Interviewer: A tryptophan on one of the target's helices sits against the binder. The target is a bacterial restriction endonuclease, with this sequence: MKKEWDKTQDWFWEGNIQEKIANYMEITEGFKVTEKANTESKKQGPDIKGEKDGKYRIVAIKGYPSDKYTANFPGGKKGEKKRTNPNTQARHWFSEALVEILLRKCSDPNIEIALGFPYFKVYENLVERITWLRSKVGISCYFVKEAGEVIYLHSD

The starting design is a 79-residue minibinder: MSFFNFNDNKGGPSPAFVSLLRSFARFIARGDSHEELAAFRREFERAKKAGELSDSQVRFFDYLLELYDLAELERLRRR

Predicted starting complex, target first:
């Protein structure tokens, strides 16, 4: 079996999204990024924590489910296993990210909280659907496009 | 009014609070299923009656549901 692809090469892999957002926070927004989650440690904490002017921002980040690994493996129709809709998993990942930042805000009301996702329609729709919550709580969002551009959506 | 100004004396959200928060987030992420909202409300009432939530945690979910109801009403009026 030949295997030349792995998921960390996908632009929408969580680690790649994290790197793009952290760089944007430092270069464009002027944060000092003081924490980034180590994907190997499974450490319970924010994916990114940044500090600017005495305030902290916590960003919870999810990638998008890959299907490329199965496309590179010719057995069994790309390993589809009847997992036909990655958006079901993406919706679950969205809910996990939302819980994560809300719990962090509960523990420390003075932090700023944000979500971060690759720019897929499912995430765009979900972020729009919770505009009422984002404006009341103060939840901003980063979107990362395939070419690397980062879009920042203010909480309001 | 602080939406998150609720420190219970135990220093952190209880397991019931976390479970309810996950339930609400799943409801939101899955397209506002009426069945999932009803399941959330039932579990919220159970946890409240069982004393598993502090007063501030109850107020948080009461307010969250109120905001959701208002947002849903506004969405329907704009269509």

How do the two meet?

Designer: That tryptophan, Trp132, meets the binder's first and third helices. The first helix also lies across the target's Val99, Leu102 and Leu103. Every swap is in the binder, and every residue I number above 79 is the target's. Structures and binding changes alike are computed, not measured. Each trial is compared with the baseline, the best design so far.

Interviewer: The first trial changes Phe6 to Leu and Asp32 to Gly, both in loops. Phe6 rests on Cys106, and Asp32 grazes Arg129. Better binder or worse?

Designer: Neither; it is predicted to be comparable, so the baseline stays. Leu6 only brushes Cys106 and Gly32 has no steady contact, suggesting that neither original contact matters much here.

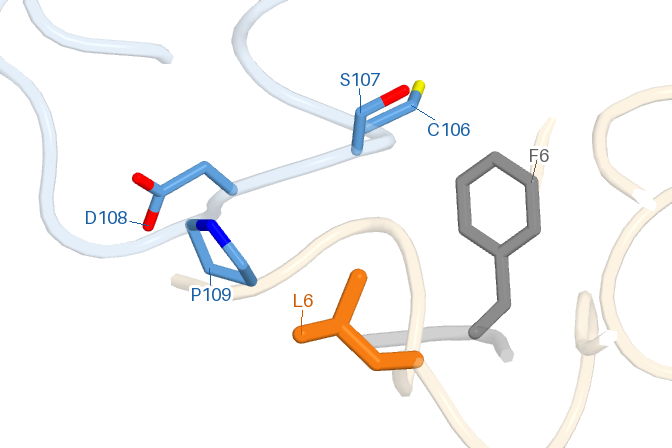
Phe6 to Leu near Cys106 and Pro109, with the old binder laid onto the new pose, the old side chain gray, the new one orange and target residues blue. Only one of the repeated predictions is pictured each time, with dashes for its possible hydrogen bonds; only those that persist from model to model count as bonds in the text.

Interviewer: Phe44, in the second helix, has no steady target contact. With Phe44 to Tyr, would the binder hold more firmly?

Designer: No, about as firmly, in the prediction. Tyr44 makes no steady contact either, so its hydroxyl presumably has nothing to offer the interface.

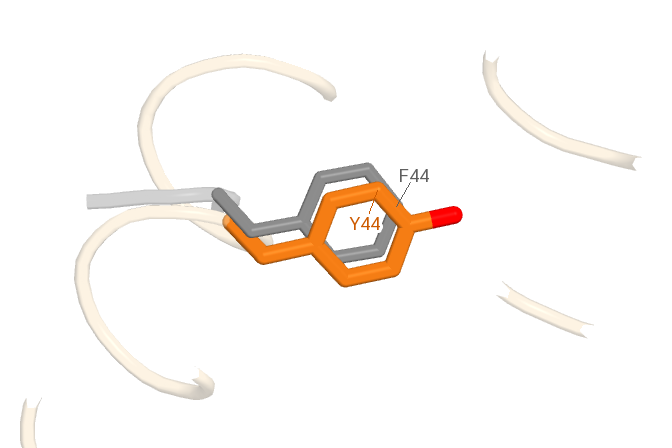
Phe44 to Tyr, with no target residue close enough to draw.

Interviewer: In the first helix, Phe17 lies against Leu103 and Cys106, and Phe24 against Trp132. Does Phe17 to Val with Phe24 to Met gain or lose affinity?

Designer: It loses a great deal of predicted affinity. Val17 loses steady contact, Met24 merely skims Leu102, and Leu21 leaves Val99. New contacts, including a salt bridge from Glu72 to Arg129, don't compensate. Losing aromatic bulk probably hurts, though this trial can't divide the blame.

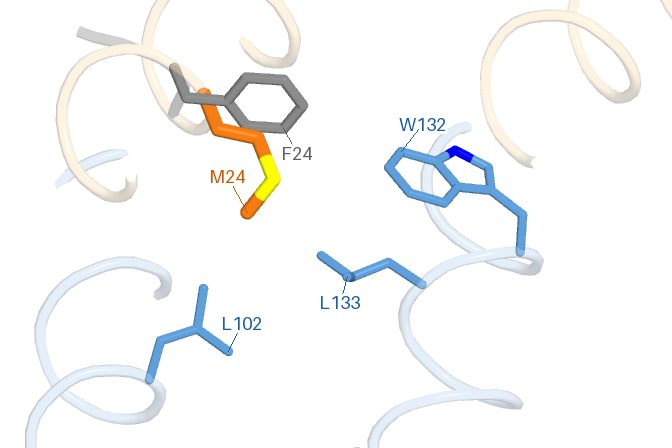
Phe24 to Met, with the target's Leu102, Trp132 and Leu133.

Interviewer: Back to Asp32, at the fringe of Arg129. Does Asp32 to Ser alone reduce affinity?

Designer: No, computed affinity stays about as it is. Ser32 touches Arg129 just as lightly, so the negative charge seems dispensable in this baseline.

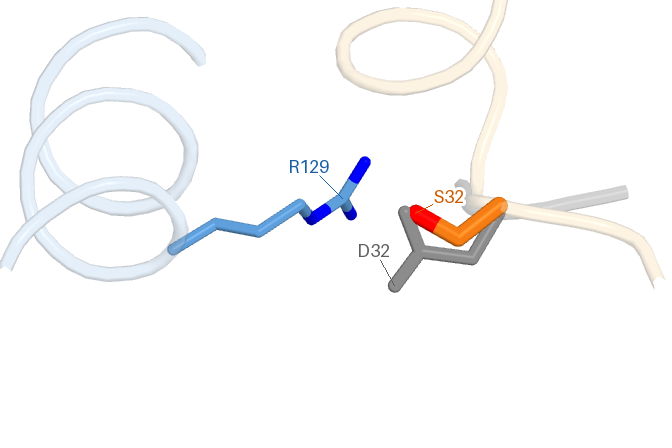
Asp32 to Ser beside the target's Arg129.

Interviewer: Is the binder improved by Phe17 to Leu, at the contact with Leu103 and Cys106?

Designer: It appears not; predicted binding worsens greatly. Leu17 loses Leu103 and hardly reaches Cys106. Leucine is hydrophobic too, so the patch probably needs the ring's reach and broad face.

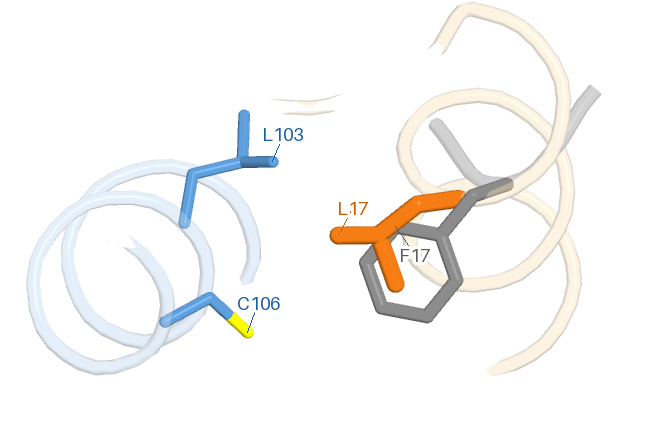
Phe17 to Leu beside the target's Leu103 and Cys106.

Interviewer: Ala25, in the first helix, sits against Ser95. I only have budget for variants that improve binding. Does Ala25 to Pro qualify?

Designer: It doesn't; predicted binding falls sharply, and no reliable pose emerges. Proline lacks the backbone hydrogen that a helix needs for hydrogen bonding, so it may distort this one at the interface.

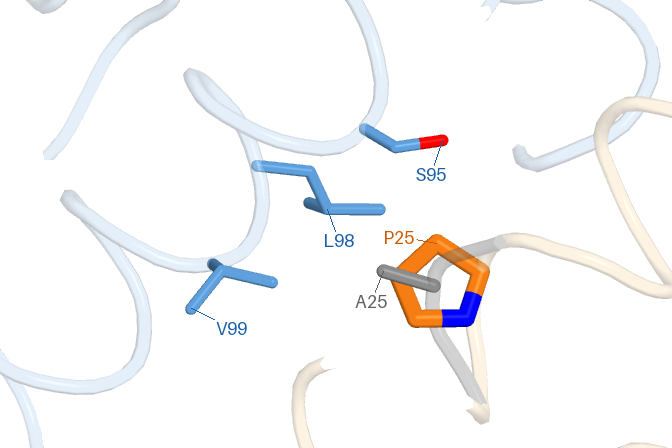
Ala25 to Pro, with the target's Ser95, Leu98 and Val99.

Interviewer: And Ala25 to Val, at the same Ser95 contact? Better or worse?

Designer: A worse binder, as modelled. Val25 reaches Leu98 and Val99 as well as Ser95, but Ala29 stops packing against Arg91. The branched side chain may prop the helix away from the target. The starting design remains the baseline.

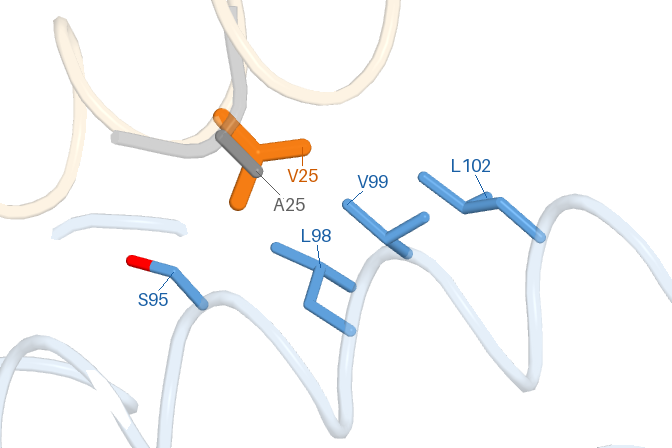
Val in place of Ala25, with the target's Ser95, Leu98, Val99 and Leu102.

Interviewer: Arg30, at the end of the first helix, grazes Arg129. Would Arg30 to Asn give a firmer hold?

Designer: Yes, a firmer one is predicted, and this becomes the baseline. Asn30 only brushes Arg91, so new packing hardly explains it. Removing a positive charge near the target's arginines may relieve repulsion.

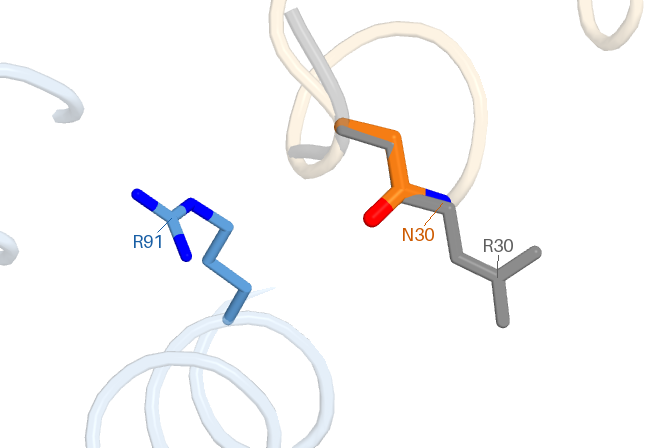
Arg30 to Asn near the target's Arg91.

Interviewer: Phe6 rests on Cys106. Tell me whether Phe6 to Tyr gains or loses affinity.

Designer: Neither; expected affinity is about unchanged. Tyr6 keeps that contact. Together with the earlier leucine, this suggests a tolerant position.

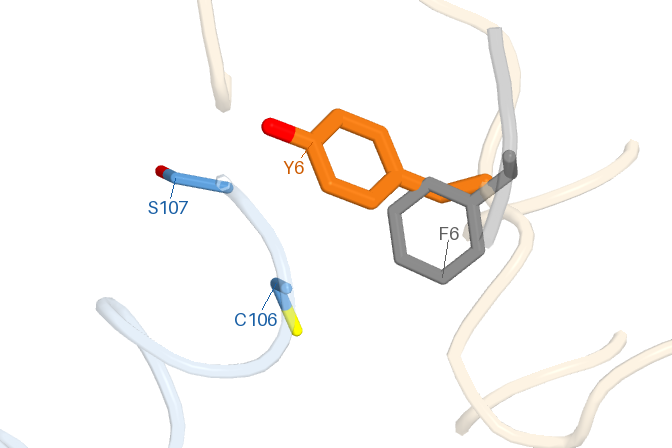
Phe6 to Tyr beside the target's Cys106 and Ser107.

Interviewer: The loop residue Gly31 lightly touches Arg129, while Arg75, in the third helix, skims Arg129 and Trp132. Does Gly31 to Ala with Arg75 to Tyr reduce affinity?

Designer: Yes, it reduces predicted affinity. Ala31 still grazes Arg129, Tyr75 has no steady contact, and Ile28 settles against Trp132. The loop may need glycine's flexibility, or Arg75 may be missed; the pair doesn't tell us which.

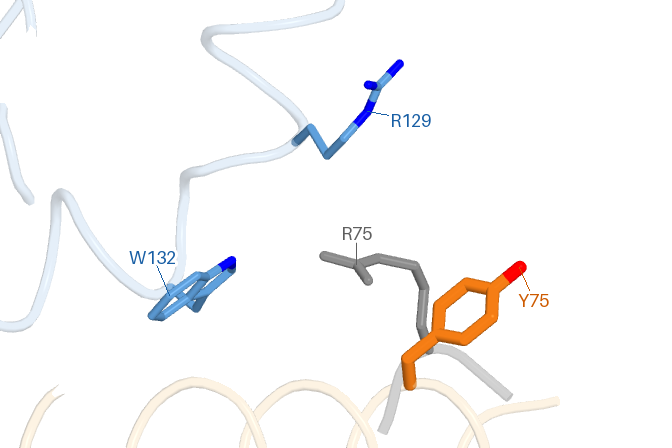
Arg75 to Tyr, with the target's Arg129 and Trp132.

Interviewer: In this baseline, Leu64 of the third helix only brushes Trp132 and Leu133. Is Leu64 to Lys an improvement?

Designer: It appears not; modelled binding worsens. Lys64 does lie against Trp132, and Phe60 and Tyr63 gain contacts, but Phe4 loses Lys105, Phe17 loses Leu103 and Leu67 loses Lys136. A charge in these hydrophobic surroundings may shift the whole binder.

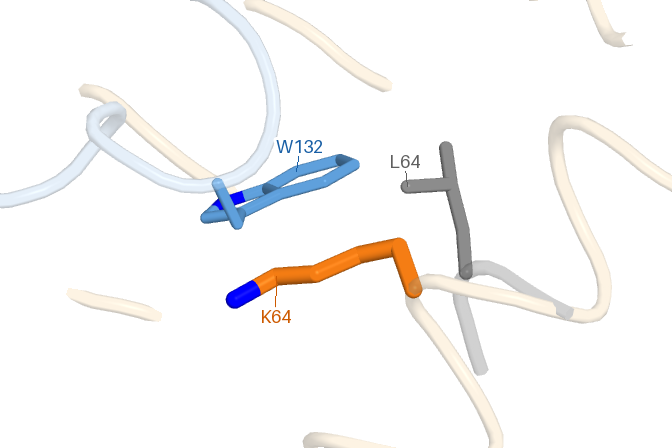
Leu64 to Lys beside the target's Trp132, with the old binder laid onto the new pose.

Interviewer: Next come Phe17 to Val and Arg26 to Leu, both in the first helix. Phe17 covers Leu103 and Cys106, and Arg26 grazes Ser95. Does the pair earn a place in my budget?

Designer: It doesn't; predicted binding drops steeply. Leu26 packs against Ser95, and other contacts form, but Val17 scarcely reaches Leu103 and Phe4 loses Cys106. Since shrinking Phe17 alone was so costly, it is the likelier cause.

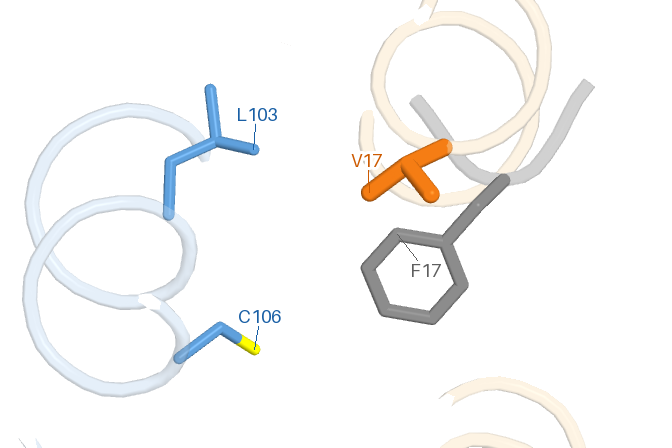
Phe17 to Val, with the target's Leu103 and Cys106.

Interviewer: How would you assess Arg75 to Gly alone, given that arginine's light touch on Arg129 and Trp132?

Designer: A worse binder, by prediction. Gly75 has no steady contact. Such faint lost contacts explain little, but glycine may also loosen the helix that faces Trp132.

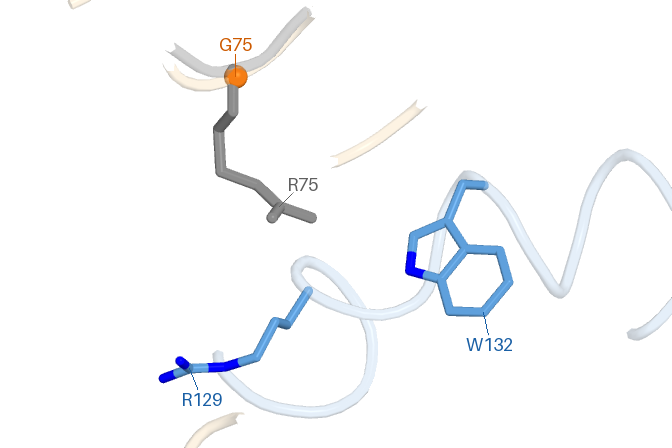
Arg75 to Gly, with the target's Arg129 and Trp132.

Interviewer: Asn7, in a loop, has no steady contact. Ile28, in the first helix, skims Leu126, Ile130 and Trp132. With Asn7 to Ser and Ile28 to Leu, would the binder hold more firmly?

Designer: Yes, it is expected to, and both swaps join Asn30 in the new baseline. Leu28 nestles against Ile130, while Ser7 still makes no steady contact. Leucine branches farther from the backbone and may fit this hydrophobic spot better, but neither swap is tested alone.

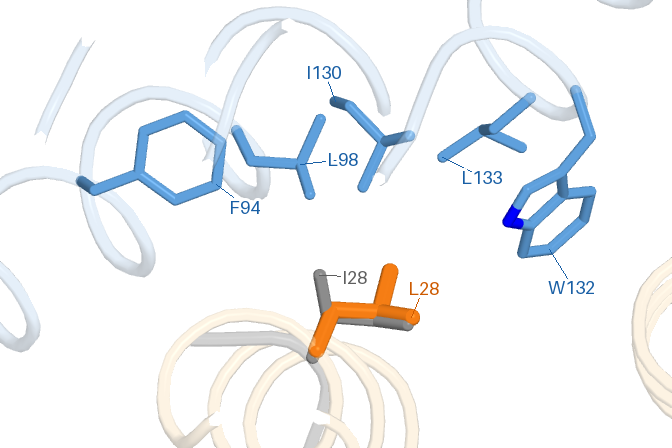
Ile28 to Leu among the target's Phe94, Leu98, Ile130, Trp132 and Leu133.

Interviewer: Phe24 lies on Trp132, and Tyr63, in the third helix, grazes Lys136. Does Phe24 to Gly with Tyr63 to Ala gain or lose affinity?

Designer: It loses heavily in the prediction. Neither new residue holds a steady contact, and Leu28 comes off Ile130. I suspect the missing ring against Trp132, along with glycine weakening the helix, though Tyr63 could contribute.

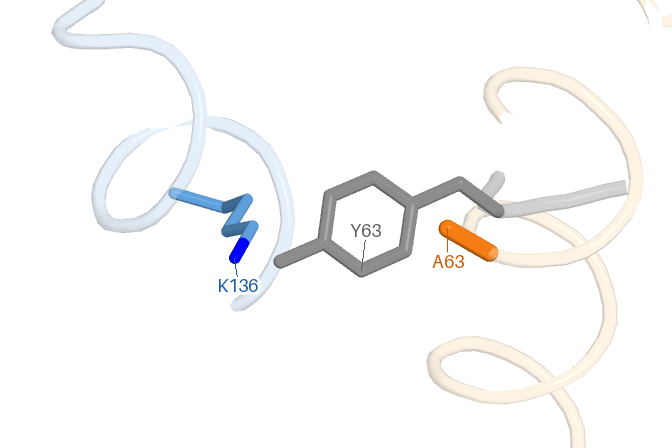
Tyr63 to Ala near the target's Lys136.

Interviewer: Asn30 brushes Arg91, and Arg75 now sits close to the like charge of Arg129. Does Asn30 to Trp with Arg75 to Tyr reduce affinity?

Designer: No, computed affinity stays about level, and the baseline stands. Trp30 spreads over Thr88, Arg91 and His92, Gly31 gains a backbone hydrogen bond to Arg129, and Tyr75 has no steady contact. The swaps might offset each other; the extra contacts bring no evident net gain.

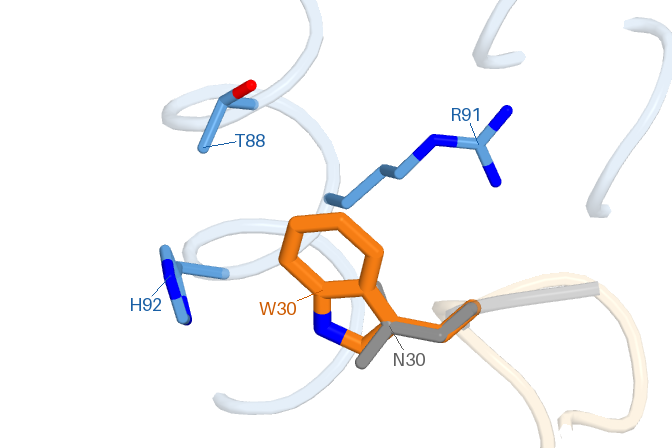
Asn30 to Trp, with the target's Thr88, Arg91 and His92.

Interviewer: Which design is best overall?

Designer: The one carrying Asn7 to Ser, Ile28 to Leu and Arg30 to Asn. It is predicted to bind far better than the start, with a confidently modelled interface. Its sequence is: MSFFNFSDNKGGPSPAFVSLLRSFARFLANGDSHEELAAFRREFERAKKAGELSDSQVRFFDYLLELYDLAELERLRRR

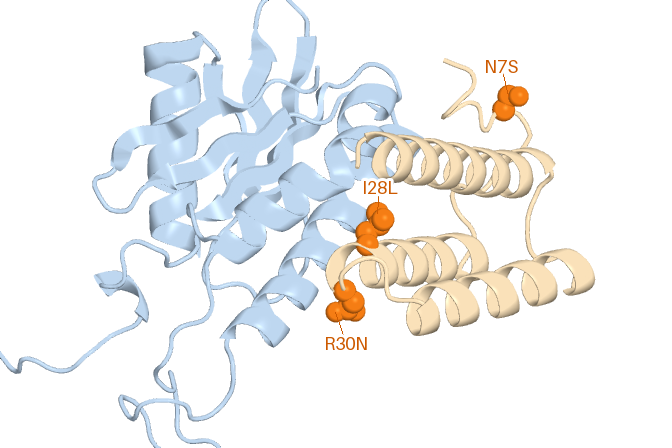
The whole final complex, with the target pale blue, the binder pale orange and side chains that differ from the start as orange spheres.

Interviewer: So what does this target want from a binder?

Designer: The predictions favor a hydrophobic face on an intact first helix. That means Phe17 against Leu103 and Cys106, a small Ala25 against Ser95 and, judging from paired swaps, Phe24 on Trp132 and Leu28 on Ile130. Phe4, Val18 and Leu21 add hydrophobic cover, while Leu67, Tyr68 and Ala71 flank Trp132, though none of these is varied.

They also favor an uncharged residue at binder position 30, near the target's arginines. Positions 6 and 44 seem tolerant. Asp32 looks replaceable early on, but forms a salt bridge with Arg129 in the final design. The predictions argue against shrinking Phe17 or Phe24, proline or valine at 25, lysine at 64 and glycine at 75, and against assuming that more contacts mean a better binder.